# Editing a nanobody against a polymerase nucleotidyl transferase domain

The starting design is a nanobody that meets its target with all three CDR loops and part of its framework. The target is a polymerase nucleotidyl transferase domain-containing protein from the Bacteroidota/Chlorobiota group.

Target sequence: MTTKDNILKTLKLNKQKLSKFGIRNVGLFGSYIRDEQSFESDIDLLIDFEPDKENFDNYMAVYDFFENLFKNEKIEVVTKNGLSPYIGSKILNEVQYV

Starting nanobody: QVQLVESGGGLVQAGGSLRLSCAASGSISFTLRQGWYRQAPGKQRELVATIHHDGRIHYADSVKGRFTISRDNAKNTVYLQMNSLKPEDTAVYYCRHRVFEDSDFEAYWGQGTQVTVSS

Backbone model:
Amino acid sequence: MTTKDNILKTLKLNKQKLSKFGIRNVGLFGSYIRDEQSFESDIDLLIDFEPDKENFDNYMAVYDFFENLFKNEKIEVVTKNGLSPYIGSKILNEVQYV
Amino acid sequence: QVQLVESGGGLVQAGGSLRLSCAASGSISFTLRQGWYRQAPGKQRELVATIHHDGRIHYADSVKGRFTISRDNAKNTVYLQMNSLKPEDTAVYYCRHRVFEDSDFEAYWGQGTQVTVSS
Repeated sequence: MTTKDNILKTLKLNKQKLSKFGIRNVGLFGSYIRDEQSFESDIDLLIDFEPDKENFDNYMAVYDFFENLFKNEKIEVVTKNGLSPYIGSKILNEVQYV
Repeated sequence: QVQLVESGGGLVQAGGSLRLSCAASGSISFTLRQGWYRQAPGKQRELVATIHHDGRIHYADSVKGRFTISRDNAKNTVYLQMNSLKPEDTAVYYCRHRVFEDSDFEAYWGQGTQVTVSS
């Protein structure tokens, strides 16, 4: 289990590398951004791909990157284009971009 | 409120195949993501495969090309087809669902099913 500040710092330090996967924006949402995380919590990440870069290979690569970056943590990677009406407003209202 | 039951585990020879199933029961408003994890003796639990509600899939490097995750939304069931099994695939396999309930995300785990691959 880690902290909001550690996650945000780690994302900021790796922002240039994330852009190489075609990601123009990354943010943290969910229990970690609210400082409500538990041992069972996921690190919830919202990513926004550049229009021509949202494909299977890039999604797999960035997921693998986050798994290695946050080793031993559970991660959730949600794309902006993959948001649904059920979850979109909650995520967009609380997300903190880096 | 959500209960997950895995089935399909067992003993299989190296090079063989197994198909795991994970059926969810209870009321589910929205399933964000379904997945499979495994834990070998003395090791930490590791991600095997996931499928997101919009159909995006991720596999661990160790299973790419051999395992296939799929789902049947009408049955609230997720599957893991495991081909070309190796002794290093021996583990307890757990399914995990992340759902959206009461304005937040919740996670549920199954009890696990043993997969043993003999040489």

Residues are numbered sequentially along each chain, not by an antibody scheme. CDR1 and CDR3 both reach the target's I87, and CDR3 also faces the acidic D42, D44 and E76. CDR2 lies along the helix carrying the target's Y59, M60, Y63 and D64.

All structures and binding effects here are computed, and however plausible, none has been measured. Each variant is made from, and compared with, the best design so far, called the reference.

## F100D

Following F100D, the target is predicted to be bound far more weakly than by the reference, which is still the starting design. In CDR3, F100 rests against the target's I87 and K90. With aspartate, the complex has no reliable modelled arrangement. An acid might pair with lysine, but it probably cannot replace a ring covering the nonpolar I87.

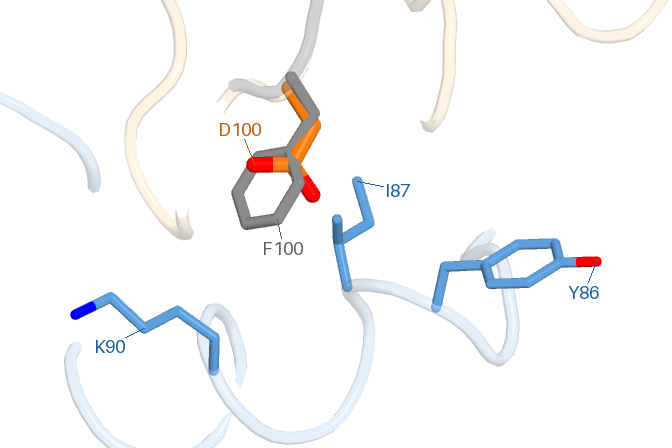
F100D near the target's Y86, I87 and K90, with the old side chain in gray, the new one in orange and target residues in blue. Each close-up shows one of several predicted models, with close polar atoms joined by dashes; the text follows the consensus of the predictions, so the two can differ.

## F30V

F30V renders the binder much less potent in the prediction. This CDR1 phenylalanine lies across the target loop holding S84, Y86 and I87, whereas the valine variant cannot be placed with confidence. Valine is hydrophobic too, but may be too short to span the patch.

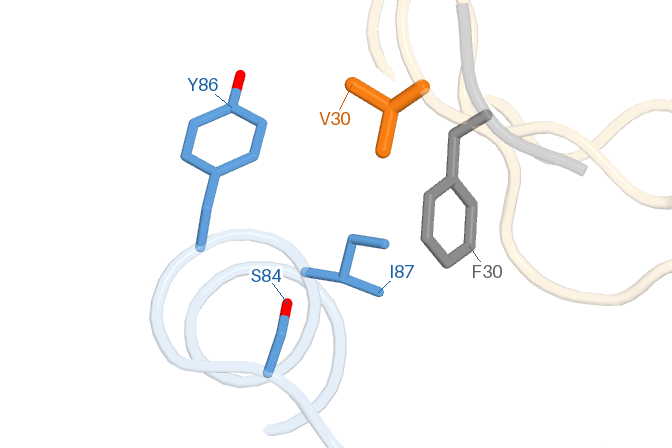
F30V beside the target's S84, Y86 and I87.

## R96Y

The R96Y variant is a far weaker predicted binder than the reference. At the base of CDR3, R96 forms a salt bridge with the target's D42 and touches its K74. The variant's docking is uncertain, but neutral tyrosine cannot keep that charge pair, a likely reason for the drop.

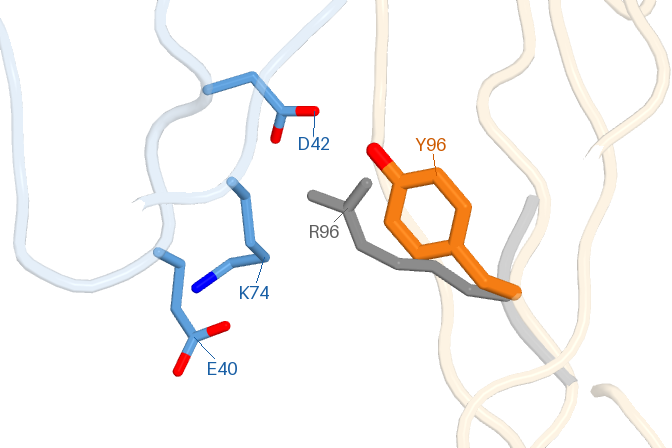
R96Y, overlaid on the reference pose, with the target's E40, D42 and K74.

## F30I

Applied to this binder, F30I is predicted to be highly detrimental. Isoleucine offers the target's S84, Y86 and I87 a little more bulk than valine, yet again no dependable pose emerges. Together, these variants suggest that the loop needs a flat ring more than general hydrophobicity.

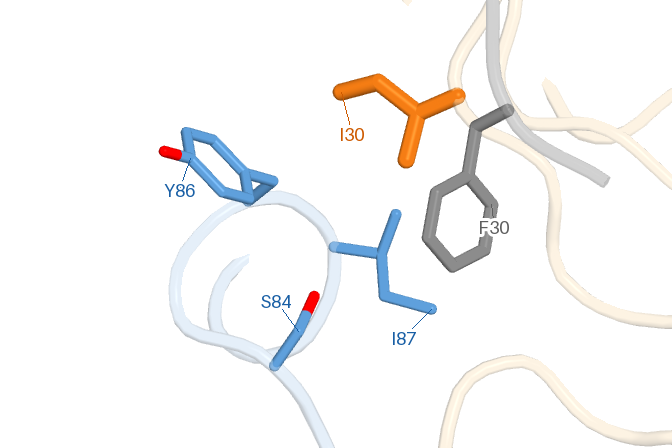
F30I against the target's S84, Y86 and I87.

## D54R

There is reason to expect that D54R makes binding much weaker. The binder's D54, in CDR2, sits against the target's G82, and the arginine variant finds no clear placement. Glycine lets a neighbor approach the backbone closely, so a long, oppositely charged replacement for aspartate may fit poorly.

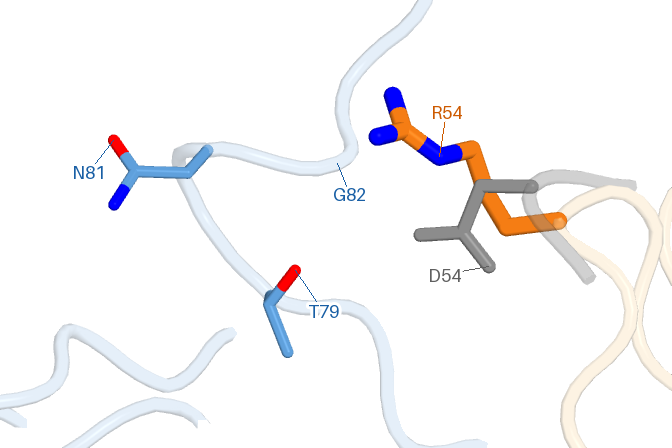
D54R near the target's T79, N81 and G82.

## F30Y

With F30Y, modelled binding is worse than the reference's, though the drop is smaller than with valine or isoleucine. Tyrosine keeps the ring that meets the target's S84, Y86 and I87, which may soften the loss. Its pose is still uncertain, perhaps because the added hydroxyl is hard to accommodate. F30 stays.

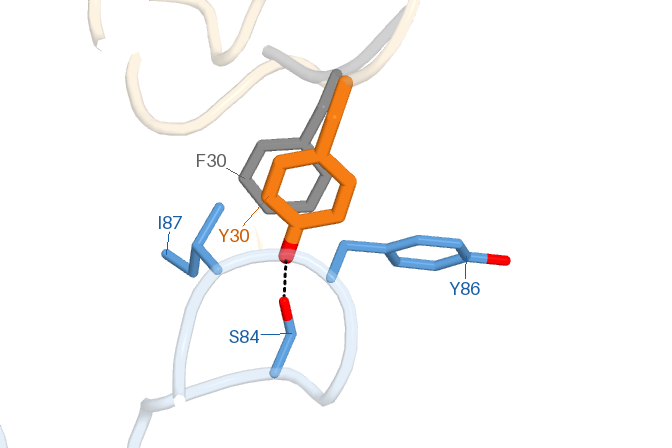
F30Y alongside the target's S84, Y86 and I87.

## D54K

D54K leaves the binder far less potent, as modelled. Like arginine, lysine puts a long, positive side chain where aspartate meets the target's G82, and no trustworthy complex results. These variants cannot separate the effect of length from that of charge.

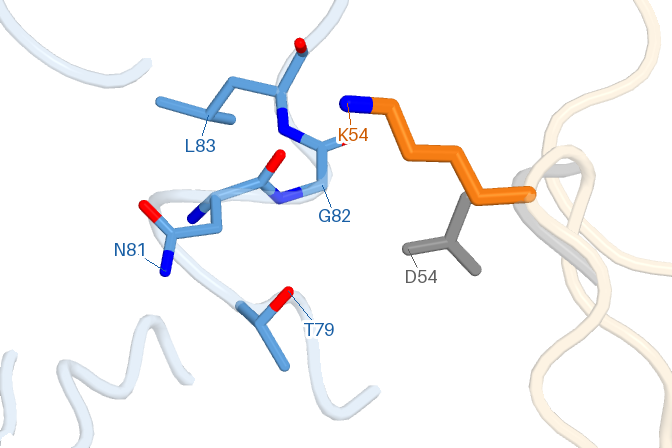
D54K, superimposed on the reference pose, with the target's T79, N81, G82 and L83.

## D104Y

The D104Y variant is expected to be a much weaker binder than the reference. In CDR3, D104 pairs with the target's R34 while also lying near the acidic E36. Tyrosine removes both the attraction and the possible repulsion, and leaves the docking unresolved. The salt bridge appears to be worth more than the like charge costs.

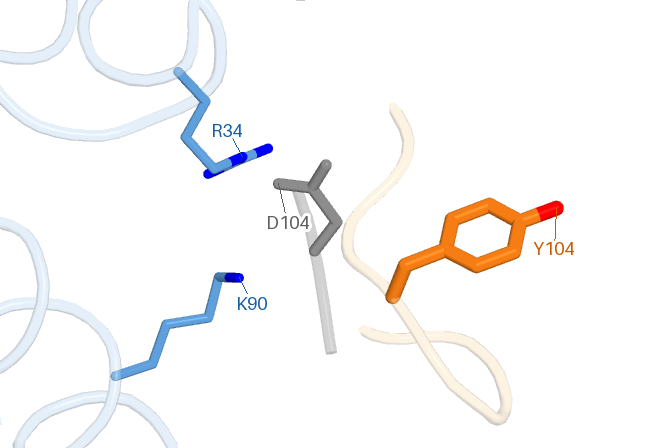
D104Y, placed on the reference pose, near the target's R34 and K90.

## L32N

L32N is predicted to be very harmful to binding. The binder's L32, in CDR1, leans on E76 in a target strand, and the asparagine variant has no convincing pose. A polar amide might look suitable beside glutamate, but leucine's nonpolar bulk may be what fills this space.

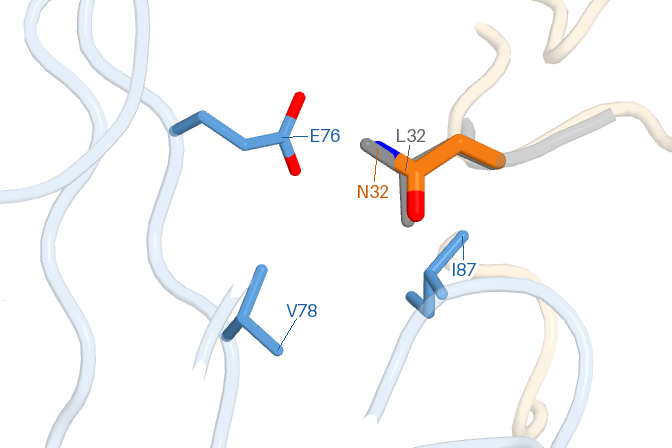
L32N, overlaid on the reference pose, with the target's E76, V78 and I87.

## D54G

We can expect D54G to weaken binding greatly. Glycine strips away the side chain that meets the target's G82, and the complex is again poorly defined. Crowding therefore cannot explain every result at this position. Aspartate may supply a particular short, polar fit or help shape CDR2, though its contact does not settle which.

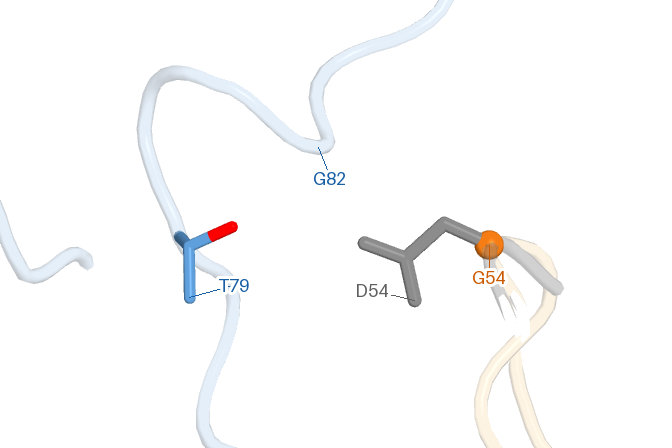
D54G, superimposed on the reference pose, near the target's T79 and G82.

## R56F

After R56F, the target is predicted to be bound better than by the reference. In CDR2, the binder's R56 touches the target's E54, Y59 and T79, forming a salt bridge with E54. Phenylalanine gives up the bridge but keeps those neighbors, and adds the target's N55 and F56.

A ring seems to suit this partly aromatic surface well enough to outweigh the lost charge pair. The R56F variant becomes the reference.

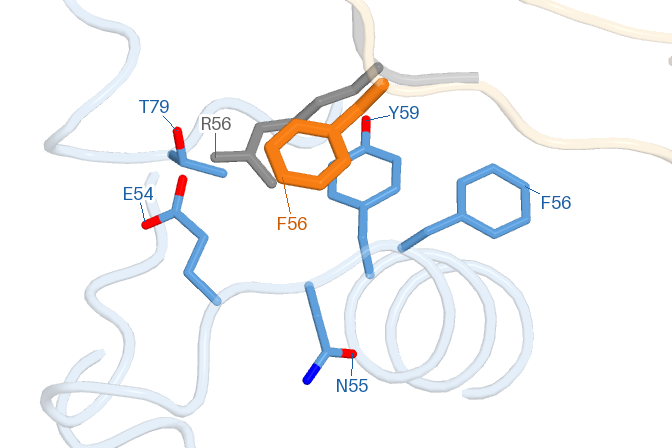
R56F among the target's E54, N55, F56, Y59 and T79.

## F100Y

F100Y makes the binder less potent in the prediction. Tyrosine meets the target's I87 and K90, just as phenylalanine does. Elsewhere, the binder's R33 gains a hydrogen bond to the target's Y59 and loses a salt bridge to D42 that it makes in the current reference. That rearrangement or the added polarity could be responsible, but the local contacts do not explain the decline. F100 is retained.

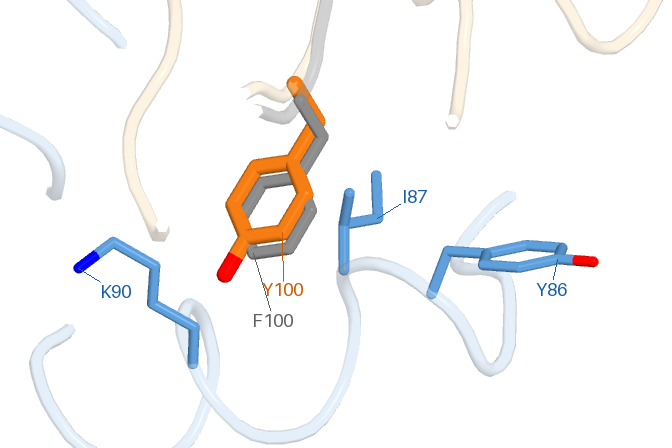
F100Y beside the target's Y86, I87 and K90.

## H58Y

The H58Y variant is a stronger predicted binder than the reference. In the reference's CDR2, H58 touches the target's Y63 and hydrogen-bonds to its D64. Tyrosine preserves both interactions and lies more fully against the helix, packing with M60 and D64 as well. The larger ring probably helps by covering more surface without surrendering the hydrogen bond. The reference now carries R56F+H58Y.

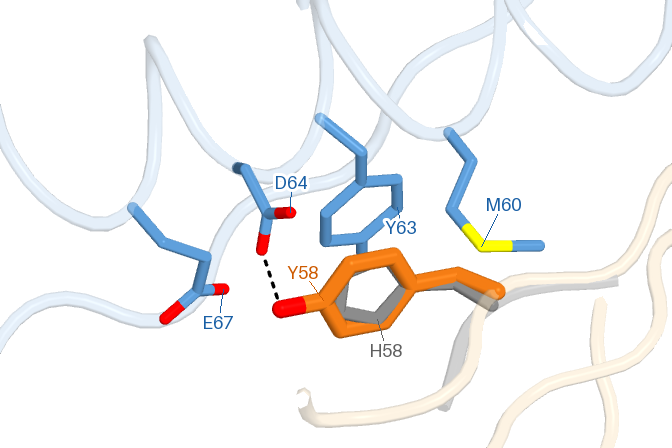
H58Y along the target's M60, Y63, D64 and E67.

## I57T

In this binder, I57T is predicted to be detrimental. Isoleucine and threonine alike only graze the target's Y59 and M60, so the contacts offer no explanation. Position 57 sits between the binder's F56 and Y58, and isoleucine might help support that stretch of CDR2. I57 stays.

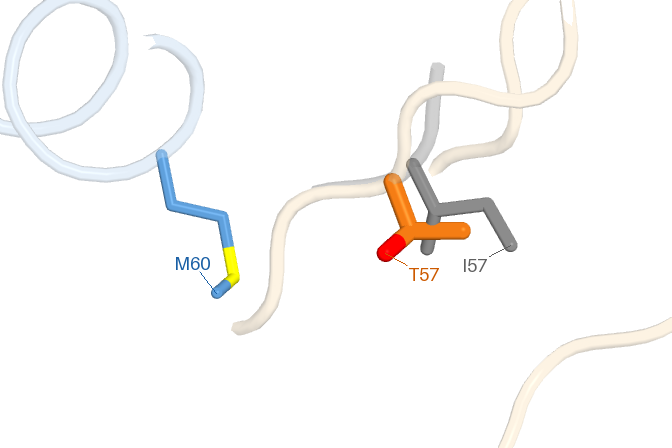
I57T near the target's M60.

## Y58F

Y58F can be expected to make binding far weaker. The binder's Y58 lies against the target's M60, Y63 and D64, with a hydrogen bond to D64. Phenylalanine lacks only the hydroxyl, yet the variant cannot be docked reliably. Histidine and tyrosine both make that bond, which suggests that this position needs a hydrogen-bonding group as well as a ring. Y58 is kept.

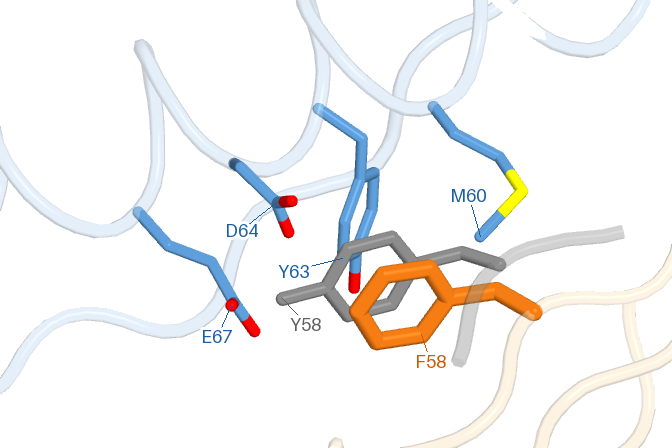
Y58F with the target's M60, Y63, D64 and E67.

## R33S

Following R33S, predicted binding is better than the reference's. In CDR1, R33 rests against the target's E76 and forms a salt bridge with it, while serine keeps that partner through a hydrogen bond. New contacts appear elsewhere: the binder's Y37 meets the target's K74, its T50 meets Y63, and its D54 hydrogen-bonds to T79.

The smaller side chain may let the surfaces settle closer together, while the binder's R98 still offers E76 a positive charge. R33S is carried forward.

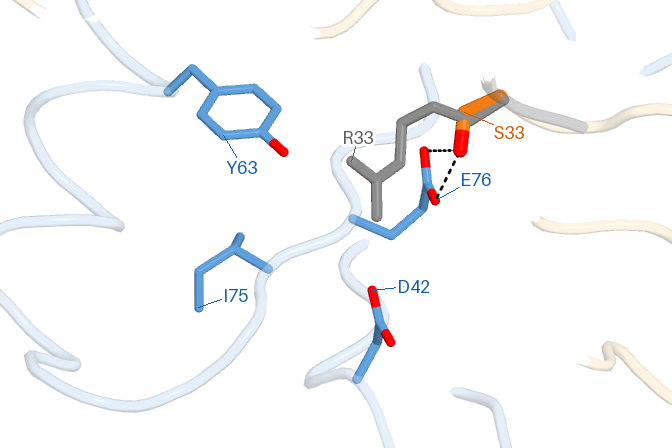
R33S with the target's D42, Y63, I75 and E76.

## The final design: R33S+R56F+H58Y

The best design overall combines R33S+R56F+H58Y. It is predicted to bind far better than the starting nanobody, and its interface is modelled with confidence.

Final nanobody: QVQLVESGGGLVQAGGSLRLSCAASGSISFTLSQGWYRQAPGKQRELVATIHHDGFIYYADSVKGRFTISRDNAKNTVYLQMNSLKPEDTAVYYCRHRVFEDSDFEAYWGQGTQVTVSS

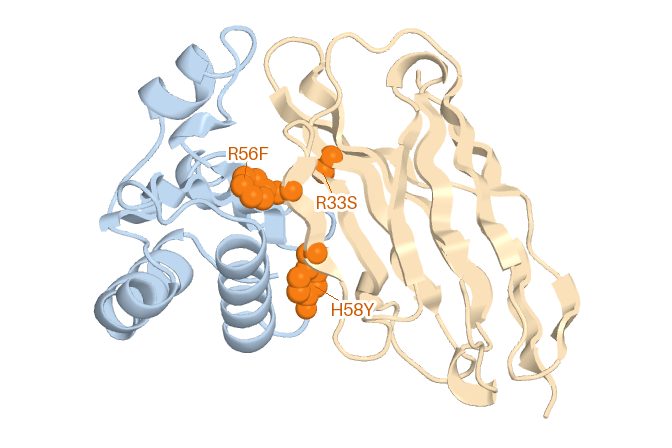
The whole final complex, with the target in pale blue, the binder in pale orange and side chains that differ from the start as orange spheres.

## What this target wants

The predictions favor aromatic rings at several places on the binder. Phenylalanine suits position 30, against the target's S84, Y86 and I87, and position 100, against I87 and K90. Tyrosine does worse at both. Phenylalanine also suits position 56, beside the target's F56 and Y59. Position 58 prefers tyrosine, whose ring covers the helix while its hydroxyl can bond to the target's D64.

Charge is favored selectively. The binder's R96 and D104 are worth keeping opposite the target's D42 and R34, whereas position 33 does better with a small serine bonded to E76. The binder's R98, among the target's acids, and F105, against its F29, I87 and I91, also form part of the interface, but neither is tested by an edit.

On the binder, the predictions argue against small aliphatic residues at 30, an acid at 100, polar replacements for L32 or I57, long bases or glycine at 54, and phenylalanine at 58. They favor a close-fitting aromatic surface, with polar and charged groups placed where the target offers a partner.